The target is a bacterial DUF433 domain-containing protein.

Target sequence: MSTVLGHIEITPGVAGGKPRIAGHRITVQNVVIWHERLGLTADEIATEYGLSLADVYAALTYYYDHRDEIDQSIRADEAFAAEMRNRTQSILKAKLGG

Starting nanobody, numbered sequentially along the chain: DVQLVESGGGLVQPGGSLRLSCAASGFTFSSYVMGWFRQAPGKEREFIGAISEGGDFTFYAVSEWGRFTISRDNSKNTLYLQMNSLRPEDTAVYYCAAKRPTGEPGRSYYEYWGQGTLVTVSS

Computed backbone of the complex, before any changes:
Amino acid sequence: MSTVLGHIEITPGVAGGKPRIAGHRITVQNVVIWHERLGLTADEIATEYGLSLADVYAALTYYYDHRDEIDQSIRADEAFAAEMRNRTQSILKAKLGG
Amino acid sequence: DVQLVESGGGLVQPGGSLRLSCAASGFTFSSYVMGWFRQAPGKEREFIGAISEGGDFTFYAVSEWGRFTISRDNSKNTLYLQMNSLRPEDTAVYYCAAKRPTGEPGRSYYEYWGQGTLVTVSS
């Protein structure tokens, strides 16, 4: 599935089926985190990953049209990462303290 | 008085590792996005990467290719840069910087800066 004038694609099995910039593994979610949470400009993101500004703004456009979906995906990844850290710490404590 | 003080720089051989620290004081460290930058002799200052206020999200310049890891410990008001597989081209003065999350986006809008710590990678 292609959207935002062909800049954004959704492909099963690519990037977990998450919306991404066409021709790249960079997801809409990546761009949202970098821009909204880390304060990078669209130009800085484009420069670092060899993207057009149109690609980056398309990702942000997709986000603003799909906020609930993308925000939930970000929260799910945060929760998964926190769970993996907790499991790893518990395993290490058992083996090292043990 | 806001201070950011980098430490941990020094001379290291190619392939070696260093961990840089940035001790913060005079502001609410946990409310700021933190970044690492470097400046090699005769070159413009280069962005290395950034980490969110809580430490959950990071961004790295592509040139680092997984060799550098940014982390933070908000209980100690300290930012870290772990550098592995060091190369001579990593020789530079390394700076930490702090950016308010509600401030202007962009690398030019880091509000507080450290004085830098020198890393030299040479045999």
């Amino acid at each position: 599935m292609s959207t935002v004038l062909g800049h954004i694609e959704i492909t099963p099995g690519v990037a977990g089926g998450k919306p991404r910039i066409a021709g790249h593994r960079i997801t809409v979610q990546n761009v949202v985190i970098w821009h909204e949470r880390l304060g990078l400009t669209a130009d800085e993101i484009a420069t670092e990953y060899g993207l057009s500004l149109a690609d980056v703004y398309a990702a942000l456009t997709y986000y603003y049209d799909h906020r609930d979906e993308i925000d939930q995906s970000i929260r799910a990844d945060e929760a998964f990462a926190a769970e993996m850290r907790n499991r790893t710490q518990s395993i290490l404590k058992a083996k090292l303290g043990g | 008085d806001v201070q950011l003080v980098e430490s941990g720089g020094g001379l290291v051989q190619p392939g070696g590792s260093l961990r840089l620290s940035c001790a913060a004081s005079g502001f609410t460290f946990s409310s700021y996005v933190m970044g690492w930058f470097r400046q090699a002799p005769g070159k413009e200052r280069e962005f290395i990467g950034a980490i969110s206020e809580g430490g959950d999200f990071t961004f790295y310049a592509v040139s680092e290719w997984g060799r550098f890891t940014i982390s933070r410990d908000n209980s100690k008001n300290t930012l870290y840069l772990q550098m592995n597989s060091l190369r001579p081209e990593d020789t530079a003065v390394y700076y930490c910087a702090a950016k308010r999350p509600t401030g202007e986006p962009g690398r030019s809008y880091y509000e507080y800066w450290g004085q830098g710590t020198l890393v030299t990678v040479s045999s």

All structures and binding effects here are computed predictions, not measurements.

## Variant 1: R107→I

Changing R107 to isoleucine in the binder's CDR3 scores above the start and sets the running best. The arginine forms salt bridges with target E44 and E48. Isoleucine gives up both, but still lies against E44 and keeps the backbone hydrogen bond to it. Exposed salt bridges may barely repay the cost of desolvating and ordering a long arginine, so a compact nonpolar side chain can suit even an acidic patch.

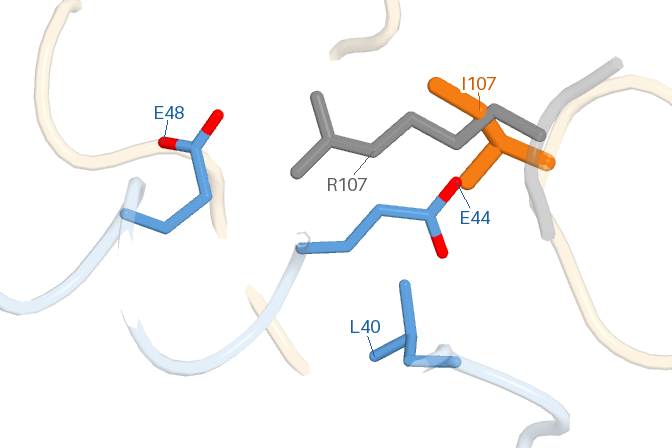
R107→I, with the old side chain in gray, the new one in orange, and target L40, E44 and E48 in blue. Dashes in these pictures mark polar contacts in a single prediction; some don't hold up in repeat predictions, and the text doesn't count them.

## Variant 2: K99→T

With K99→T in CDR3, the modelled interaction gets much weaker. The lysine rests against target G39, in a loop, whereas the threonine variant cannot be placed reliably on the target. A short, β-branched side chain may lack the reach or alter the shape of CDR3.

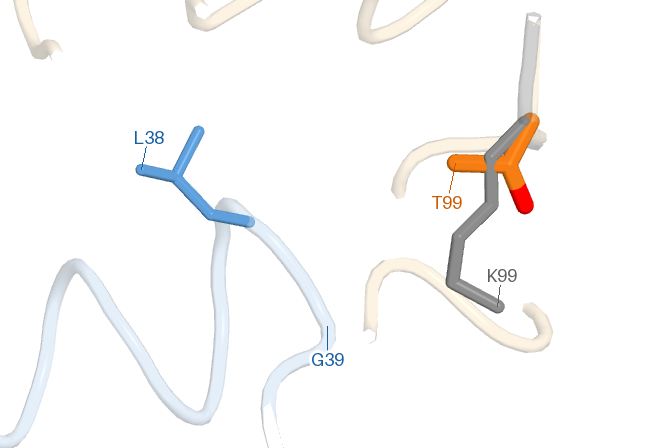
K99→T near target L38 and G39, with the variant laid onto the earlier design's pose.

## Variant 3: D56→V and F57→E

The CDR2 pair D56→V and F57→E scores far below the running best. Binder D56 forms a salt bridge with target R85, and binder F57 packs against target I33, I74 and E78. The variant has no dependable pose. Putting a carboxylate beside two isoleucines and a glutamate is plausibly costly, but its effect cannot be separated from the loss of the aspartate.

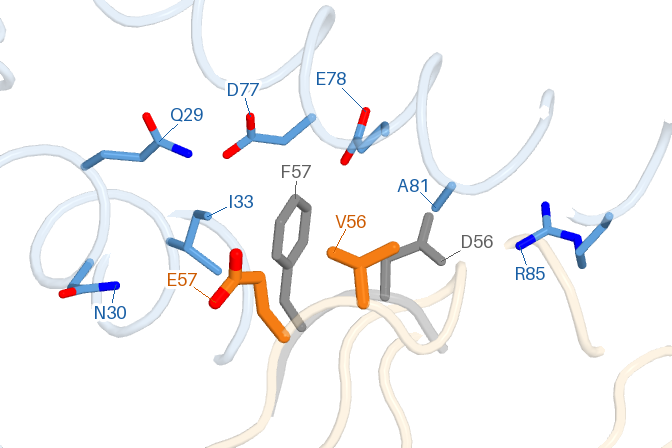
D56→V and F57→E among target residues including I33, E78 and R85.

## Variant 4: E53→D

E53→D in CDR2 scores about level with the running best and is not kept. The glutamate only grazes target R37, and the shorter aspartate makes no lasting contact. With the charge preserved, there seems little to lose at this peripheral position.

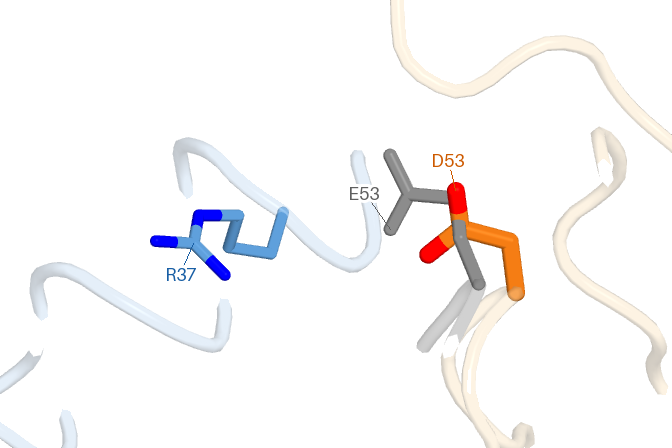
E53→D beside target R37.

## Variant 5: G106→E and I107→V

Together, G106→E and I107→V in CDR3 are far inferior by the score. In the running best, binder G106 makes a backbone-to-backbone hydrogen bond with target G39, and binder I107 holds target E44. The variant's placement is too uncertain to read contacts from. Glutamate could obstruct the close backbone approach and adds negative charge near an acidic helix, though this pair alone cannot assign the blame.

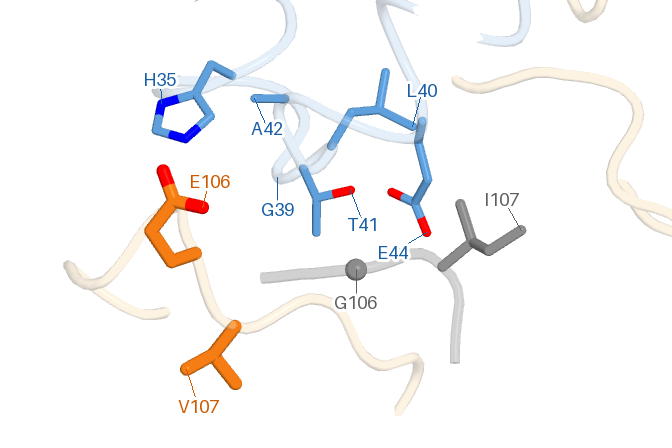
G106→E and I107→V superimposed on the earlier pose, near target G39, L40, T41 and E44.

## Variant 6: F57→L

F57→L in CDR2 scores below the running best. Leucine keeps the contact with target I33 but no longer reaches I74 or E78, and the salt bridge from binder D56 to target R85 also goes. Hydrophobicity alone appears insufficient here; the broader phenyl ring probably spans the patch better.

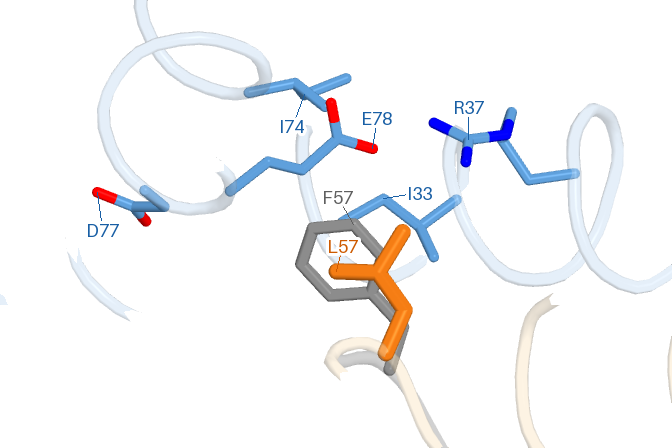
F57→L facing target I33, I74 and E78.

## Variant 7: P101→Y and G106→A

The modelled interaction gets weaker with P101→Y and G106→A in CDR3. Where proline only brushes target E36 and R37, tyrosine packs against both and G39, and hydrogen bonds to the E36 backbone. Alanine, however, loses the glycine's backbone bond to target G39. Binder K99 also loses its packing there, and binder I107 lets go of target E44. The losses along CDR3 seem to outweigh the local gain, and either change could cause them.

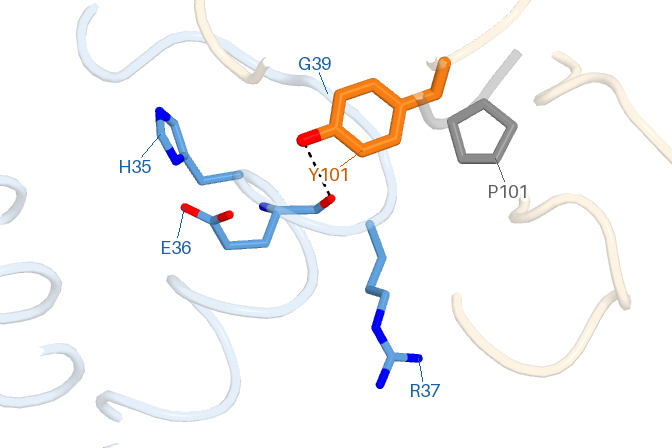
P101→Y beside target H35, E36, R37 and G39.

## Variant 8: I107→V

On its own, I107→V leaves the score essentially unchanged, so isoleucine stays. Valine keeps both the packing and the backbone hydrogen bond with target E44, suggesting that a smaller aliphatic group suffices. This also points to G106→E as the main liability in variant 5.

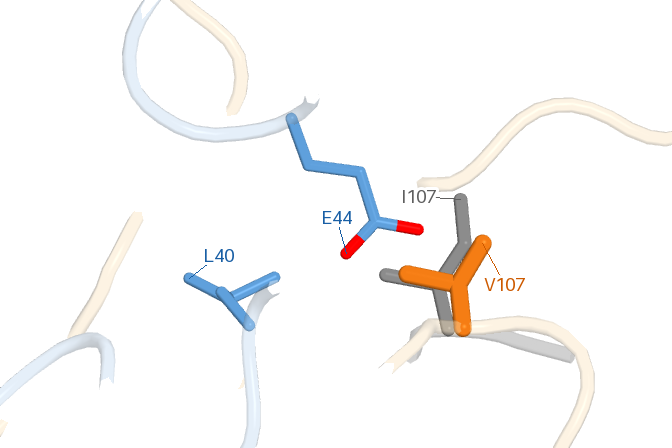
I107→V next to target L40 and E44.

## Variant 9: K99→V

K99→V in CDR3 scores far below the running best. As with threonine, no trustworthy pose shows what replaces the lysine's contact with target G39. Both substitutes are short and β-branched but differ in polarity, so lost length, lost charge or an altered backbone preference could be responsible.

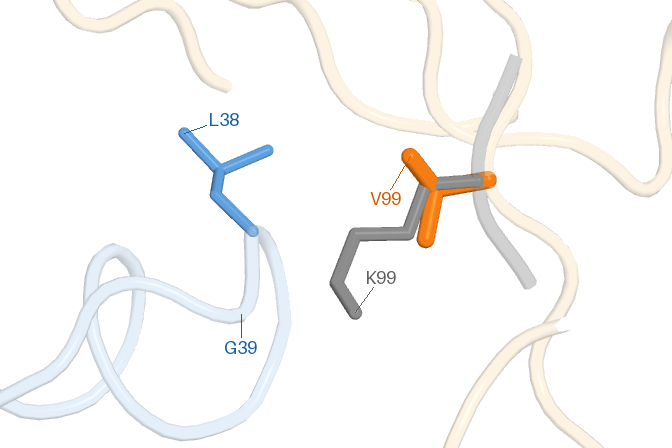
K99→V overlaid on the earlier pose, with target L38 and G39.

## Variant 10: F57→V and T58→L

Combining F57→V and T58→L in CDR2 makes the modelled interaction much weaker. Valine touches target I33 and L38 but gives up I74 and E78, and binder D56 trades its salt bridge with target R85 for one with R37. Binder position 58 keeps its backbone hydrogen bond to target W34. The missing ring is therefore the likelier cause, although the leucine is not tested alone.

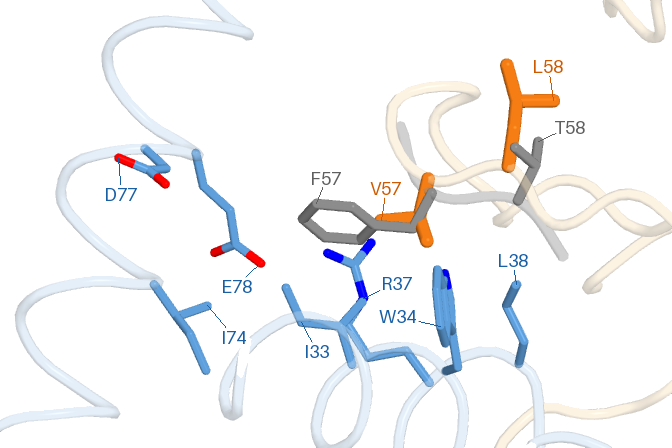
F57→V and T58→L with target I33, W34, L38, I74 and E78.

## Variant 11: F57→L and I107→R

The variant carrying F57→L and I107→R is far inferior by the score. It removes the ring that meets target I33, I74 and E78 and restores arginine at the position facing target E44, and no reliable pose results. Each change is unfavorable separately, judging from variants 6 and 1, and their costs appear to accumulate.

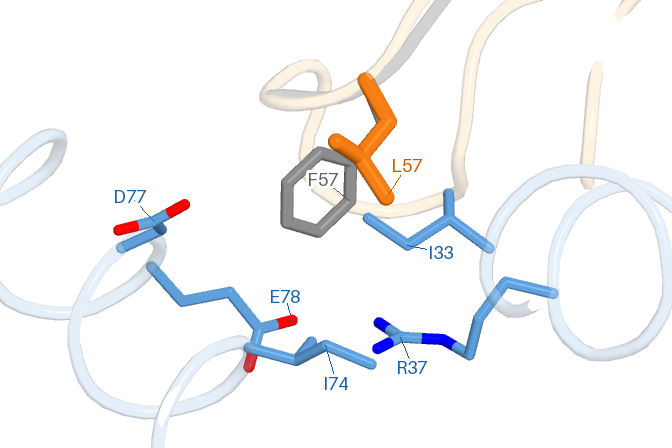
F57→L mapped onto the earlier pose, near target I33, I74 and E78.

## Variant 12: F57→R

F57→R in CDR2 scores far below the running best. Arginine could in principle pair with target E78, but the prediction offers no settled arrangement to support that. A flexible, charged side chain is probably a poor replacement for a ring lying against target I33 and I74.

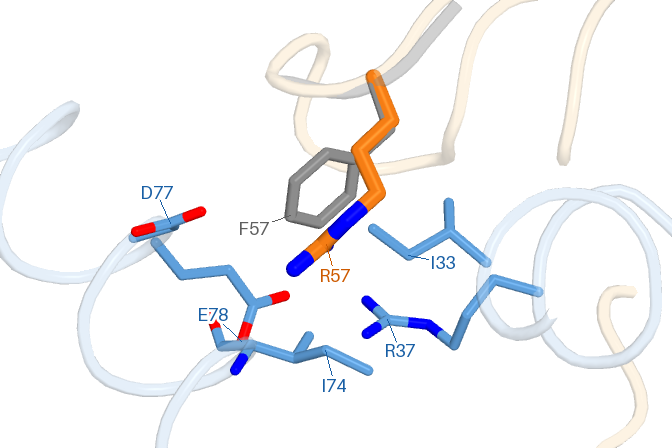
F57→R laid onto the earlier pose, among target I33, R37, I74 and E78.

## Variant 13: P105→L

With P105→L in CDR3, the modelled interaction gets much weaker. Proline has only glancing contact with target G39 and T41. Leucine has no stable contact, and binder K99 loses its packing on target G39. These small differences do not explain so large a drop; proline's rigidity may help shape the loop.

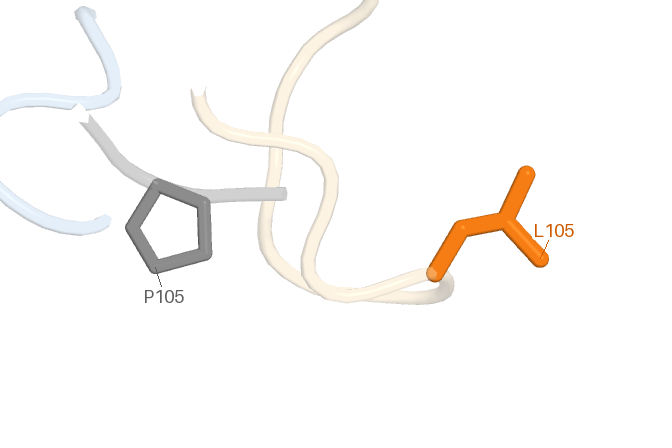
P105→L with the old binder laid onto the new pose and no target residue close enough to draw.

## Variant 14: P101→L

P101→L in CDR3 is superior by the score and joins I107 in the running best. Proline only skims target E36 and R37, while leucine packs against R37 and L38. It plausibly covers the nonpolar surface formed by the arginine's aliphatic stem and the neighboring leucine. Binder K99 loosens from target G39 despite the gain, so that contact alone is unlikely to explain the lysine's importance.

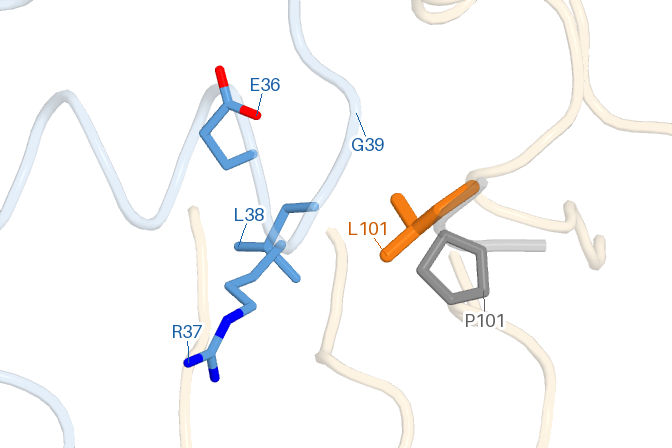
P101→L alongside target E36, R37, L38 and G39.

## Variant 15: F57→Y and I107→D

F57→Y with I107→D scores below the new running best. Tyrosine keeps target I33 and E78, exchanges I74 for R37, and adds a hydrogen bond to E78. Aspartate loses hold of target E44, as charge repulsion would suggest. Binder K99 gains a hydrogen bond to the target L38 backbone and binder P105 meets target H35, but the backbone bonds from binder T58 and G106 to target W34 and G39 disappear. The aspartate is the more obvious suspect, though neither change is isolated.

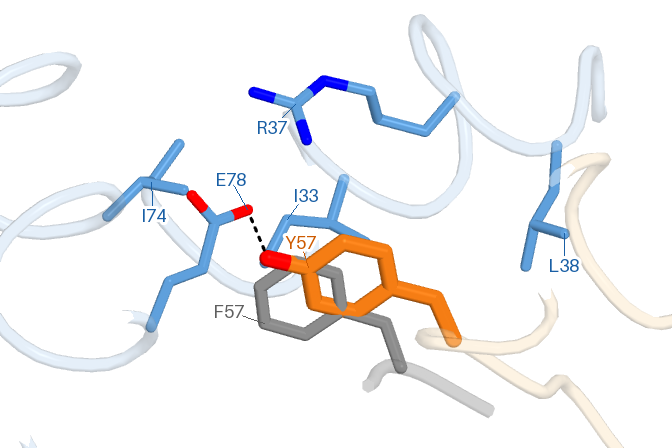
F57→Y surrounded by target I33, R37, L38, I74 and E78.

## Variant 16: D56→F and G106→H

D56→F in CDR2 plus G106→H in CDR3 is inferior by the score. Phenylalanine replaces the salt bridge to target R85 with packing on A82 and R85. Histidine loses the backbone bond to target G39 and only brushes H35. Although binder K99 gains hydrogen bonds to the backbone of target L38 and G39, binder T58, Y60 and I107 lose their backbone bonds to the target. Such scattered losses suggest a shifted fit, consistent with the other variants that replace G106.

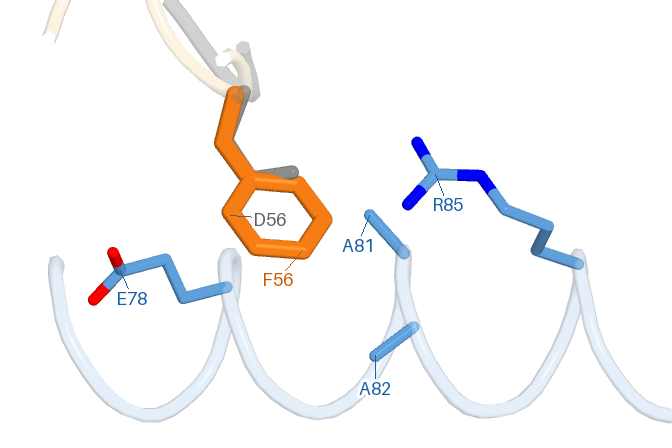
D56→F near target E78, A81, A82 and R85.

## Variant 17: K99→R and I107→R

The modelled interaction gets weaker with K99→R and I107→R in CDR3. Binder position 99 stays in marginal contact with target G39, and binder P105 now packs there. R107 regains the salt bridges to target E44 and E48, again with no net benefit. Undoing the change from variant 1 could account for the drop, leaving the effect of K99→R unresolved.

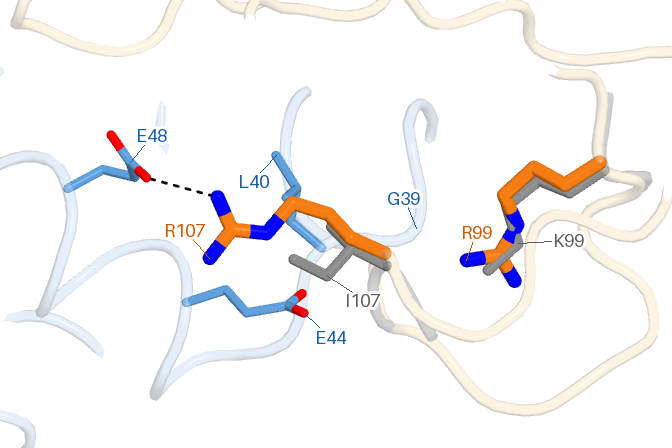
K99→R and I107→R with target G39, L40, E44 and E48.

## Variant 18: D56→S and I107→L

D56→S in CDR2 with I107→L in CDR3 scores above the running best, and both changes are kept. Serine gives up the salt bridge with target R85 but rests against E78 without the aspartate's like charge. Leucine retains the packing and backbone bond with target E44 and also reaches L40. Relieved repulsion, added nonpolar contact or both may explain the gain.

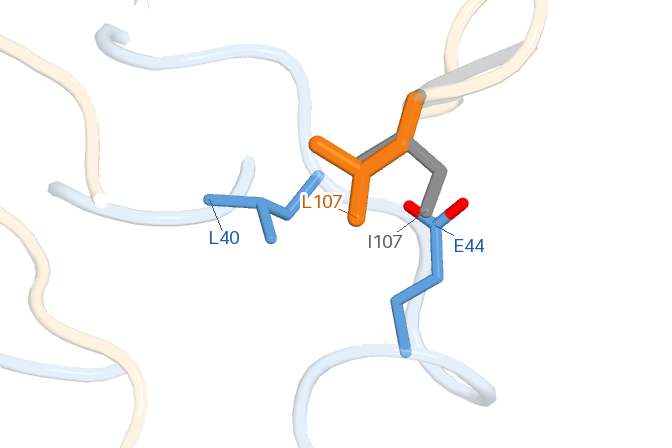
I107→L against target L40 and E44.

## The overall best

Variant 18 is the best of the series. It carries D56→S, P101→L and R107→L relative to the start and scores far above it, with moderate confidence in the predicted interface.

Final sequence: DVQLVESGGGLVQPGGSLRLSCAASGFTFSSYVMGWFRQAPGKEREFIGAISEGGSFTFYAVSEWGRFTISRDNSKNTLYLQMNSLRPEDTAVYYCAAKRLTGEPGLSYYEYWGQGTLVTVSS

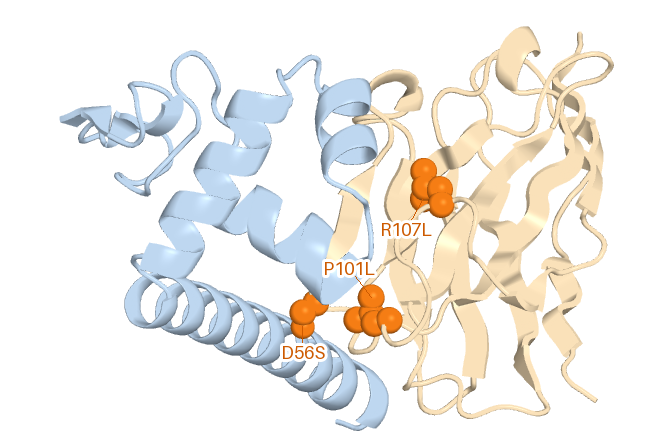
The final complex, with the target in pale blue, the binder in pale orange and the side chains that differ from the start as orange spheres.

## What the target wants

In CDR2, the predictions favor phenylalanine at binder position 57, spanning target I33, I74 and E78, and are compatible with a small, neutral residue at 56. Binder F59 covers target W34, L40, E48 and Y49, supported by binder V33, Y60 and V62, but these positions are not varied.

In CDR3, they favor leucine at 101 against target R37 and L38, and an aliphatic residue at 107 against target E44, with leucine also reaching L40. They also favor keeping binder K99, P105 and G106, the last bonded through its backbone to target G39. Every variant replacing that glycine scores lower, though each carries a second change.

The predictions argue against smaller aliphatic or charged residues at binder position 57, short β-branched ones at 99, leucine at 105, and arginine or probably aspartate at 107. Despite the many charges at this target site, they favor nonpolar packing and preserved backbone hydrogen bonds over added salt bridges.